The binder covers a patch of the target where an exposed loop, bearing a tyrosine and several small side chains, runs between helical segments and a short strand. The target is a DUF2442 domain-containing protein from Gammaproteobacteria, and the binder is an antibody Fv. Every structure here is computed rather than measured, and each effect on binding is a prediction drawn from the modelled interface.

Target sequence: MKLKCFEHLEGYRFMLTFENGEIKQADLQELIGAYVAPDALSTARINPEWECLEFNDGMVDIEPKTLYRYATAAESRQAA

Starting antibody, numbered sequentially along each chain: VH: QVQLVQSGAEVRKPGASVTVSCKTSGYTFTDYAVVWVRQAPGQGLEWMGVILPKFDAMYFAQKFKGRVTLTRDTSTSTVFMELSSLRSDDTAIYYCARTSSSGSTDGAPLAFDFWGQGTLVTVSS VL: DIVMTQSPLSLPVTPGEAASISCRSSQSLLRSPGLHVLDWYLQKPGQSPQLLIYLGSNRATGVPHRFSGSGSGTEFTLKISRVEAEDVGVYYCMQSLRRPTFGQGTKVEIK

Structure prediction before any mutation:
């Protein structure tokens, strides 16, 4: 499940649009916070070759399947 | 008591792969990350990568991308590190360690508070 | 990657003397106000590394009070107020603001 586009909201919160058309809002802090400091969040981009979310010029890159699973789980916790 | 126990020493030829296991106990496996650090003979410490078992997420030092695979088995609380396309300069002691979340710092790994005993991997022709 | 530079690389000491180890980073390790992501480890001969100091100045559980850490920004110091024979080994600083990187190590030995 590849990432189509994203929007950085505030803090570690992102709006993520996947290639299947799903749009998920997720707080990425638990996933990336250890390795992406707050001042590095503005480096977010989609890698053009792998279509993955990356930070710090690719020093931190998240597998699309992992991001999708994480975002889906985060959405479920919010709904509860 | 927190414990990380690694598999035994390995000998490989160049071009082969090796897998080192790290069995954890004394804490909730999915609440912490596991890092891998290696040390070549007579050299310093080199961080290789990390796995977050809760999310099956992993991040690597650039030097090791494409050669290191991290996996986990939550039923046995075990992490596995596979290093492929081995070279003689991969000869080192490989450590697993737990990432501490102490200090309440925005999810950042603060320290490696518990370490495995190390696994010597020797790569020679 | 953030480069960590330790000095000295070798530190012979007499038991009972104080010792001081410096660690410099290629960029600030400040993550948030008052919070620097800099840790210190000791690797005793033949052993795995062990955590001494985390977040610049906090002693890990069981670490004697003779060990203290200080510093900010790009410069950090580990001090041992009265070196004991059991303190011999290699001391490493590490940053985890980004991908973790270690200093080269400082070998402390009894002269």
């Amino acid at each position: 499940m590849k990432l189509k586009c994203f929007e950085h909201l505030e803090g570690y919160r992102f709006m993520l649009t996947f290639e299947n058309g799903e749009i998920k809002q997720a707080d990425l802090q638990e996933l990336i916070g250890a390795y992406v400091a707050p001042d590095a969040l503005s480096t977010a981009r989609i890698n053009p070759e792998w279509e993955c979310l990356e930070f710090n010029d690719g020093m931190v890159d998240i597998e699309p399947k992992t991001l999708y699973r994480y975002a889906t789980a985060a959405e479920s916790r919010q709904a509860a | 008591q927190v414990q990380l126990v690694q598999s035994g020493a390995e000998v490989r030829k160049p071009g082969a792969s090796v897998t080192v296991s790290c069995k954890t106990s004394g804490y909730t496996f999915t609440d912490y990350a596991v890092v891998w650090v290696r040390q070549a003979p007579g050299q310093g410490l080199e961080w290789m990568g990390v796995i977050l078992p809760k999310f099956d997420a992993m991040y690597f030092a650039q030097k090791f991308k494409g050669r290191v695979t991290l996996t986990r088995d939550t039923s046995t609380s075990t992490v596995f590190m596979e290093l492929s396309s081995l070279r003689s300069d991969d000869t080192a002691i490989y450590y697993c360690a737990r990432t501490s979340s102490s200090g309440s710092t925005d999810g950042a790994p603060l320290a490696f508070d518990f370490w495995g005993q190390g696994t010597l991997v020797t790569v020679s022709s | 990657d953030i480069v960590m530079t330790q000095s000295p690389l070798s530190l012979p000491v007499t038991p009972g003397e104080a010792a001081s180890i410096s660690c410099r980073s290629s960029q600030s390790l400040l993550r948030s106000p008052g919070l620097h992501v800099l840790d210190w480890y000791l690797q005793k001969p033949g052993q795995s590394p062990q955590l001494l100091i985390y977040l610049g100045s906090n002693r890990a559980t069981g670490v004697p009070h003779r060990f203290s850490g200080s510093g900010s920004g790009t410069e950090f110091t580990l001090k041992i107020s009265r070196v004991e024979a059991e303190d011999v080994g290699v001391y490493y600083c590490m940053q985890s603001l980004r991908r973790p990187t270690f200093g080269q190590g400082t070998k402390v030995e009894i002269k």

Are heavy-chain T99E and light-chain G56A predicted to do anything to binding? Heavy-chain T99, in CDR-H3, only grazes target Y35, and light-chain G56 has no steady contact. Yes, they strengthen predicted binding, and the variant becomes the running best. Heavy-chain E99 packs against target Y35 and hydrogen-bonds to it, while light-chain A56 stays clear. Heavy-chain L52 also meets that tyrosine as light-chain P100 leaves it. Glutamate's reach and carboxylate plausibly explain the gain, though neither edit is tested alone.

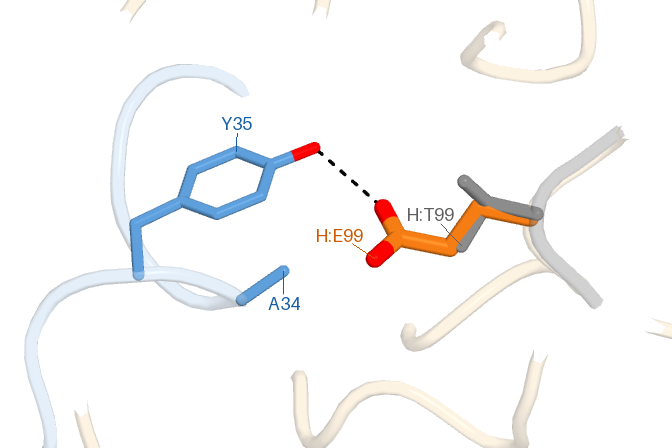
Heavy-chain T99E beside target A34 and Y35, with the old side chain gray, the new one orange and target residues blue. Only one of the repeated predictions is pictured each time, with dashes for its possible hydrogen bonds; some don't hold up in repeat predictions, and the text doesn't count them.

In which direction do heavy-chain L52M and D56N push predicted binding? Both lie in CDR-H2, where L52 rests on target L31 and Y35, and D56 now just brushes target T66 and R69. Downward. Heavy-chain M52 keeps only target L31, N56 grazes only target T66, and heavy-chain F55 loses its backbone hydrogen bond to target R69. Branched leucine may fill its space better, and losing a negative charge near arginine may also matter.

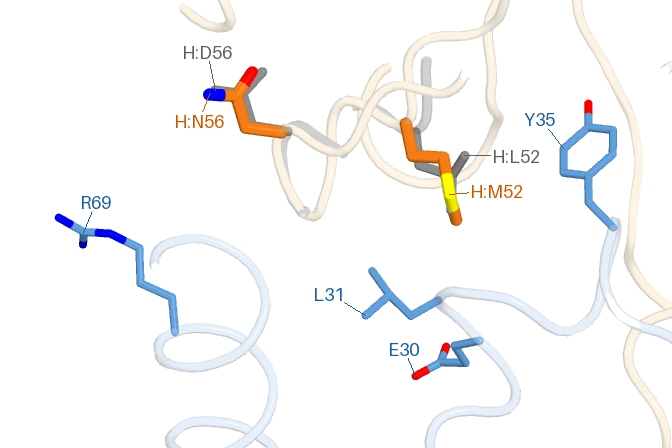
Heavy-chain L52M and D56N with target E30, L31, Y35 and R69.

Would heavy-chain F55M, A57V and G107H, with light-chain R98Q, strengthen the modelled grip? Heavy-chain F55 packs against target E30, L31 and Y70; the other three make only glancing contacts. No, the predicted grip is far weaker. Heavy-chain M55 retains only target Y70, L52 loses its packing, and K54 loses its salt bridge to target E30. New packing of heavy-chain H107 on target Q29 and light-chain Q98 on target M59 does not compensate. The aromatic ring may brace CDR-H2, but four edits blur the cause.

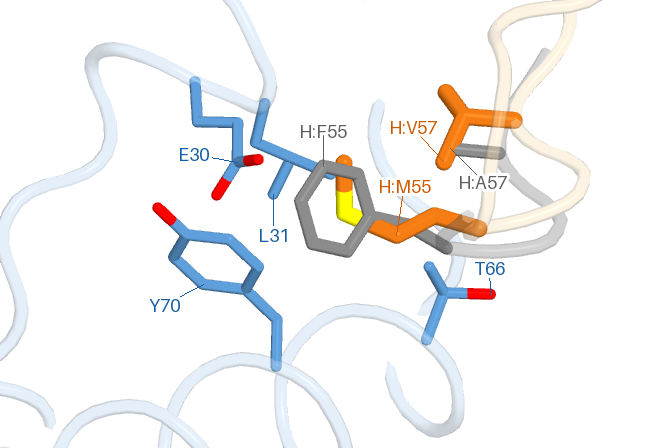
Heavy-chain F55M and A57V with target E30, L31, T66 and Y70.

Are heavy-chain Y59E and D106T predicted to raise affinity? Y59 hydrogen-bonds to the backbone of target L31 and lies against target Y35 and V60, while D106 makes a backbone hydrogen bond to target Q29. No, predicted affinity falls sharply, and the antibody cannot be placed reliably. A likely cause is trading a ring for a negative charge beside nonpolar residues and target D61.

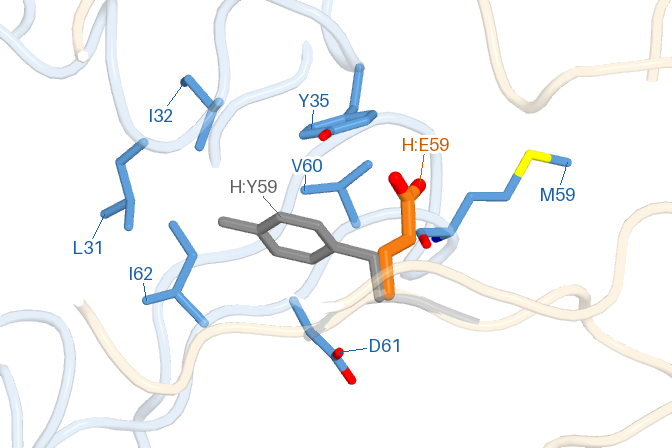
Heavy-chain Y59E, laid onto the earlier pose, near target L31, Y35, V60 and D61.

Do light-chain R31W and R98L make the modelled antibody stick better? R31, in CDR-L1, hydrogen-bonds to target Y12 and the G33 backbone and packs on target A37 and P38; R98, in CDR-L3, skims target N56 and M59. Yes, predicted binding improves, and both edits join the running best. Light-chain W31 gives up the hydrogen bonds but spreads across target G33, A34, V36, A37 and P38, while light-chain L98 settles against target M59. Both surfaces are largely nonpolar, which probably suits these side chains better than arginine.

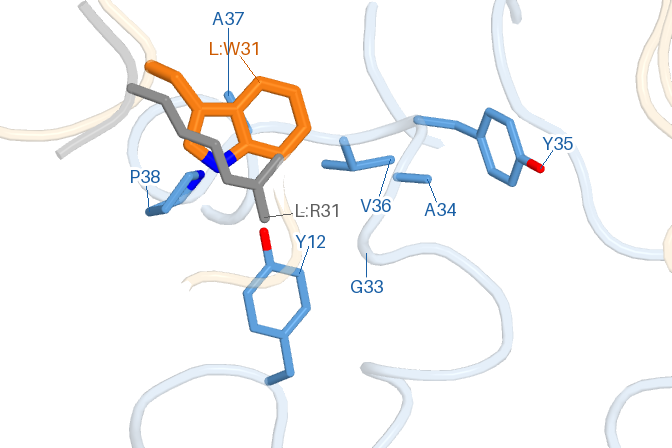
Light-chain R31W with target Y12 and the stretch from G33 to P38.

Do heavy-chain L52F and F55Y change predicted binding at all? L52 touches target L31 and Y35, and F55 sits against target E30, L31 and Y70. Yes, they greatly weaken it, leaving no dependable modelled arrangement. Enlarging two residues that share target L31 may overcrowd the site, though this pair cannot show which is responsible.

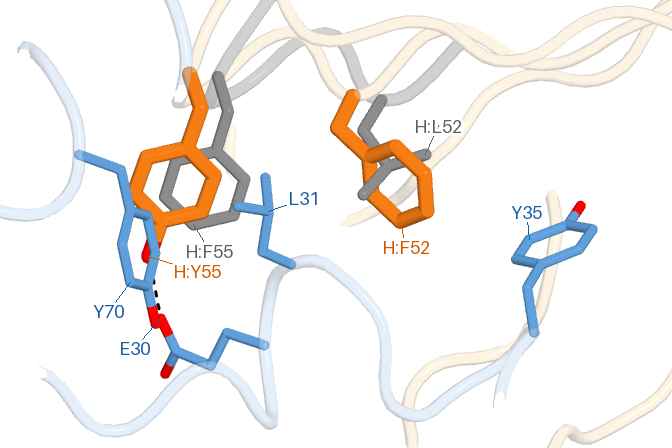
Heavy-chain F55Y and L52F with target E30, L31, Y35 and Y70.

Which way do heavy-chain Y59F and light-chain W31D move predicted binding? The tyrosine bonds to the target L31 backbone and packs on target Y35, V60 and D61; the tryptophan covers the target loop from G33 to P38. Steeply downward. Heavy-chain F59 keeps target Y35 and V60 but lacks the hydroxyl for the hydrogen bond, and light-chain D31 holds no steady contact. These losses apparently outweigh gains elsewhere, including a salt bridge from heavy-chain D56 to target R69.

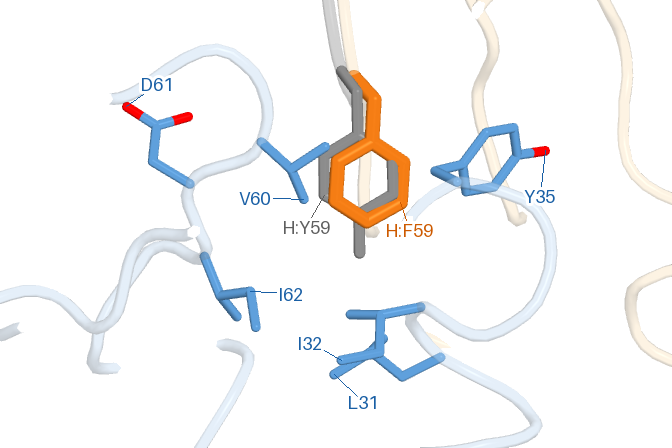
Heavy-chain Y59F near target L31, Y35, V60 and D61.

Would heavy-chain D56G and light-chain R99G tighten the predicted hold? The aspartate lightly touches target T66 and R69, and the arginine grazes target M59. No, predicted binding stays roughly where it was, and the running best stands. Heavy-chain G56 makes no lasting contact, and light-chain G99 still skims target M59. Neither original side chain seems to contribute much here.

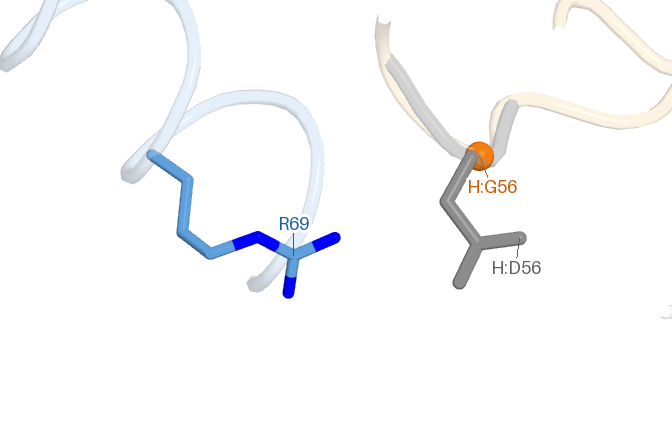
Heavy-chain D56G near target R69.

Are heavy-chain F55V and Y59R expected to bring a gain in affinity? F55 lies against target E30, L31 and Y70, and Y59 links the target L31 backbone with Y35, V60 and D61. No, expected affinity drops heavily, and no trustworthy complex emerges. Both CDR-H2 rings disappear at once, and presumably neither a short valine nor a flexible, charged arginine replaces their broad packing.

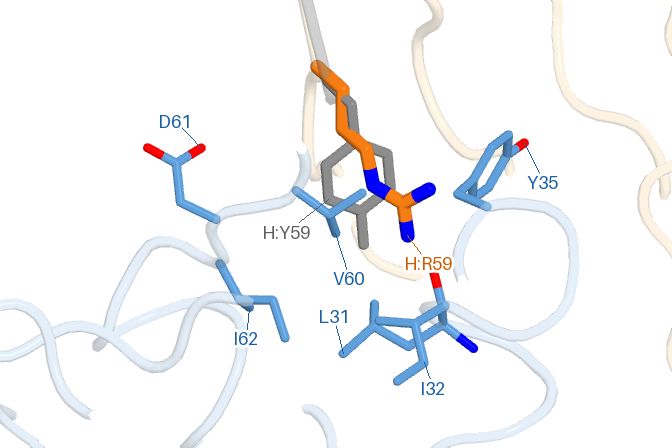
Heavy-chain Y59R, laid onto the earlier pose, near target L31, Y35, V60 and D61.

Would the antibody be expected to stick better with heavy-chain L52V and Y59F? Both original residues touch target L31 and Y35, the tyrosine reaching L31 through a hydrogen bond. No, predicted binding is much worse. Heavy-chain V52 touches only target Y35, and F59 only target Y35 and V60. Each edit removes a link to target L31, suggesting that it is an important anchor.

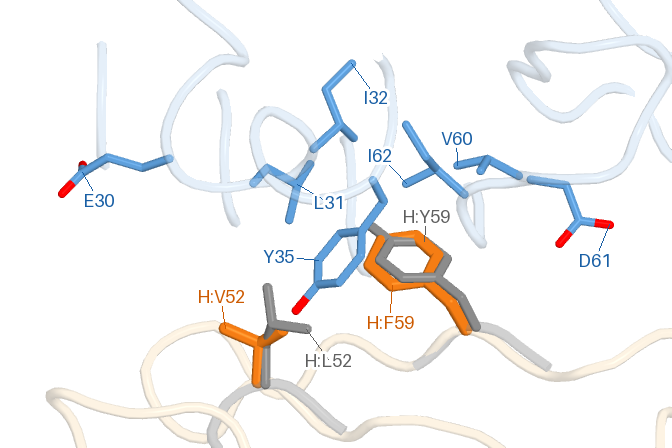
Heavy-chain Y59F and L52V with target L31, Y35, V60 and D61.

Do heavy-chain A57S and light-chain R99K have any effect on predicted binding? The alanine brushes target L31 and T66, and the arginine brushes target M59. Yes, they weaken it a great deal. Heavy-chain S57 keeps the same faint contacts, and light-chain K99 actually packs on target M59. The contacts do not explain so large a drop.

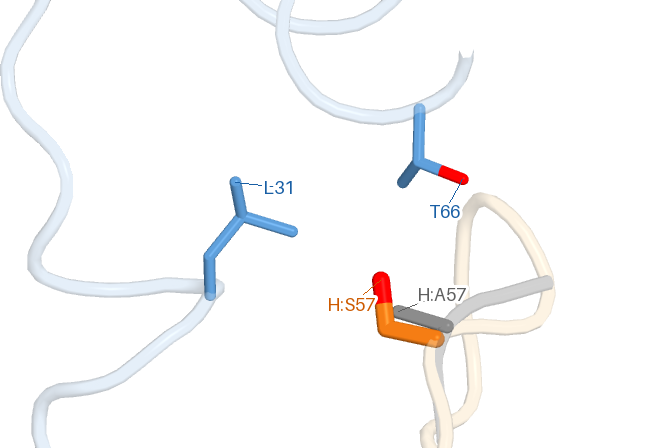
Heavy-chain A57S with target L31 and T66.

Where do heavy-chain Y59G and light-chain R99I send predicted binding? The tyrosine engages target L31, Y35, V60 and D61, whereas the arginine hardly meets target M59. Far downward, with no reliable placement of the antibody. Glycine removes both ring and hydroxyl, making it the likelier cause, although the isoleucine cannot be cleared.

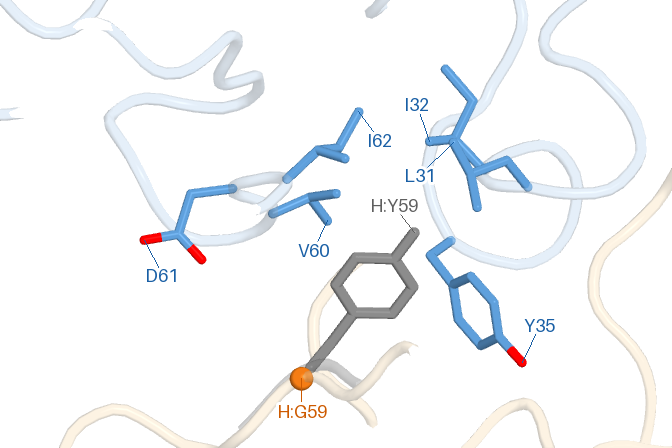
Heavy-chain Y59G, laid onto the earlier pose, near target L31, Y35, V60 and D61.

Would heavy-chain V50I and D56Q firm up the modelled grip? V50 packs against target Y35, and D56 sits loosely by target T66 and R69. No, the predicted grip weakens greatly, and the binding geometry becomes uncertain. Since heavy-chain position 56 tolerated glycine, added bulk is a reasonable suspect, perhaps from isoleucine crowding the closely surrounded target Y35.

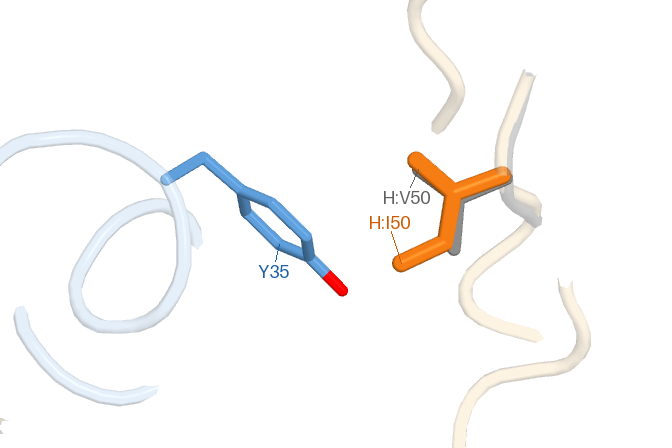
Heavy-chain V50I, laid onto the earlier pose, beside target Y35.

Do heavy-chain Y59F and E99D increase computed affinity? Both original residues pack on target Y35; Y59 also hydrogen-bonds to the target L31 backbone, and E99 to Y35 itself. No, they reduce computed affinity. Heavy-chain F59 again loses target L31 and D61, while the shorter D99 keeps its hydrogen bond but not its packing. Every Y59F variant fares worse, which implicates the hydroxyl, though each carries another edit.

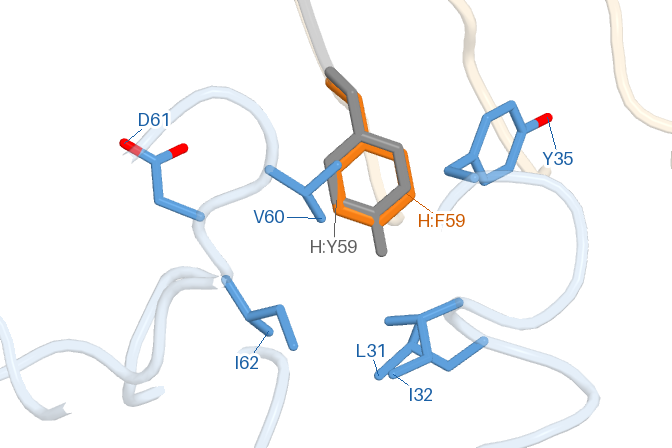
Heavy-chain Y59F with target L31, Y35, V60 and D61.

Do heavy-chain F55Y, S101P, G103I and D106P help the modelled antibody stick? F55 packs on target E30, L31 and Y70, with a backbone hydrogen bond to target R69. In CDR-H3, S101 and G103 lack steady contacts, and D106 makes a backbone bond to target Q29. Yes, predicted binding improves, and all four enter the running best. Heavy-chain Y55 keeps the packing and hydrogen-bonds to target E30, although both backbone bonds go. Heavy-chain I103 grazes target E30, P106 grazes target Q29, and P101 stays clear. The new hydroxyl may help, as may prolines stiffening the loop, but the credit cannot be divided. Tyrosine's fit here points to L52F as the problem in their earlier pairing.

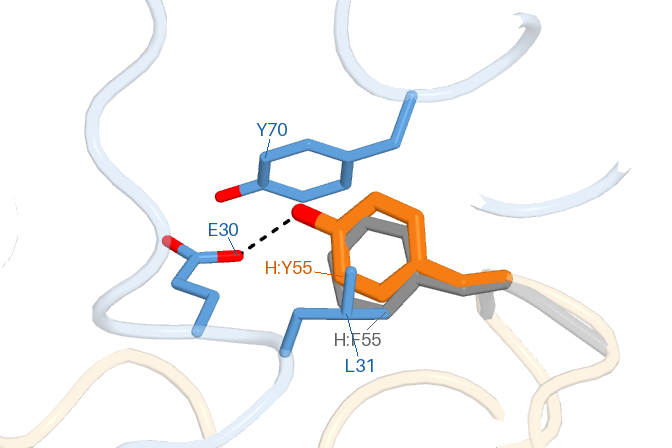
Heavy-chain F55Y with target E30, L31 and Y70.

Do heavy-chain K54R and light-chain W31F alter predicted binding at all? The lysine forms a salt bridge with target E30, and the tryptophan lies over target G33, A34, V36, A37 and P38. Yes, they weaken it. Heavy-chain R54 preserves the salt bridge, but light-chain F31 reaches only target A37 and P38, and light-chain L98 loses its contact with target N56. The smaller ring probably covers too little of the loop.

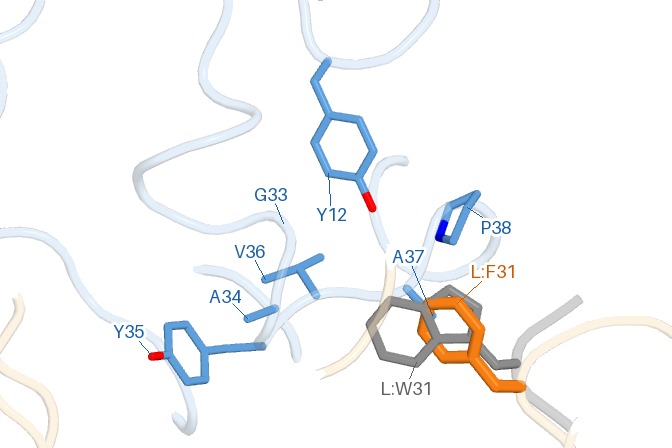
Light-chain W31F with target Y12 and the stretch from G33 to P38.

In which direction do heavy-chain L52A, Y59W, S104R and P109I take predicted binding? L52 and Y59 both engage target L31 and Y35, S104 skims target E30, and P109 rests on target A34. Sharply downward, with no convincing modelled complex. Shrinking the leucine while swapping tyrosine for a bulkier ring without a hydroxyl could disrupt the central fit, though the CDR-H3 edits may contribute.

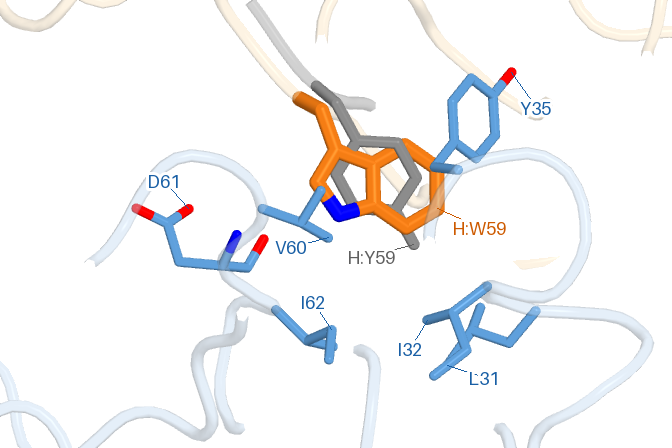
Heavy-chain Y59W near target L31, Y35, V60 and D61.

The best design overall carries heavy-chain F55Y, T99E, S101P, G103I and D106P, with light-chain R31W, G56A and R98L. Its modelled interface is confident, and it is predicted to bind far better than the starting antibody.

Final sequence: VH: QVQLVQSGAEVRKPGASVTVSCKTSGYTFTDYAVVWVRQAPGQGLEWMGVILPKYDAMYFAQKFKGRVTLTRDTSTSTVFMELSSLRSDDTAIYYCARESPSISTPGAPLAFDFWGQGTLVTVSS VL: DIVMTQSPLSLPVTPGEAASISCRSSQSLLWSPGLHVLDWYLQKPGQSPQLLIYLASNRATGVPHRFSGSGSGTEFTLKISRVEAEDVGVYYCMQSLLRPTFGQGTKVEIK

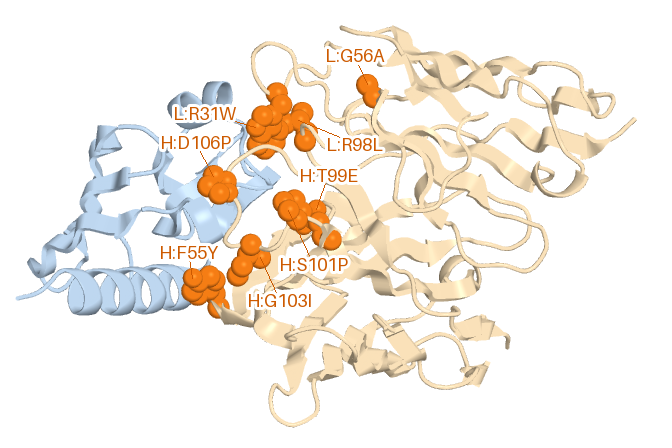
The whole final complex, with the target pale blue, the antibody pale orange and side chains that differ from the start as orange spheres.

The predictions favor a close fit around target L31 and Y35. On the heavy chain, that means valine at 50, leucine at 52, tyrosine at 59 to pack while bonding to the target backbone, and glutamate at 99 to meet target Y35. Heavy-chain 55 suits an aromatic ring against target E30, L31 and Y70, with tyrosine adding a hydrogen bond. Heavy-chain lysines 54 and 65 pair with target E30 and D61, though the latter is never varied. On the light chain, the predictions favor broad tryptophan at 31 over the target loop and nonpolar leucine at 98 against target M59.

Since edits always come in groups, the cautions are inferences: avoid replacing heavy-chain Y59, resizing heavy-chain V50 or L52, removing the ring at heavy-chain 55, or shrinking light-chain W31. Heavy-chain 56 and light-chain 99 tolerate glycine, but other changes there appear only in variants predicted to bind worse, so even lightly touching positions deserve care.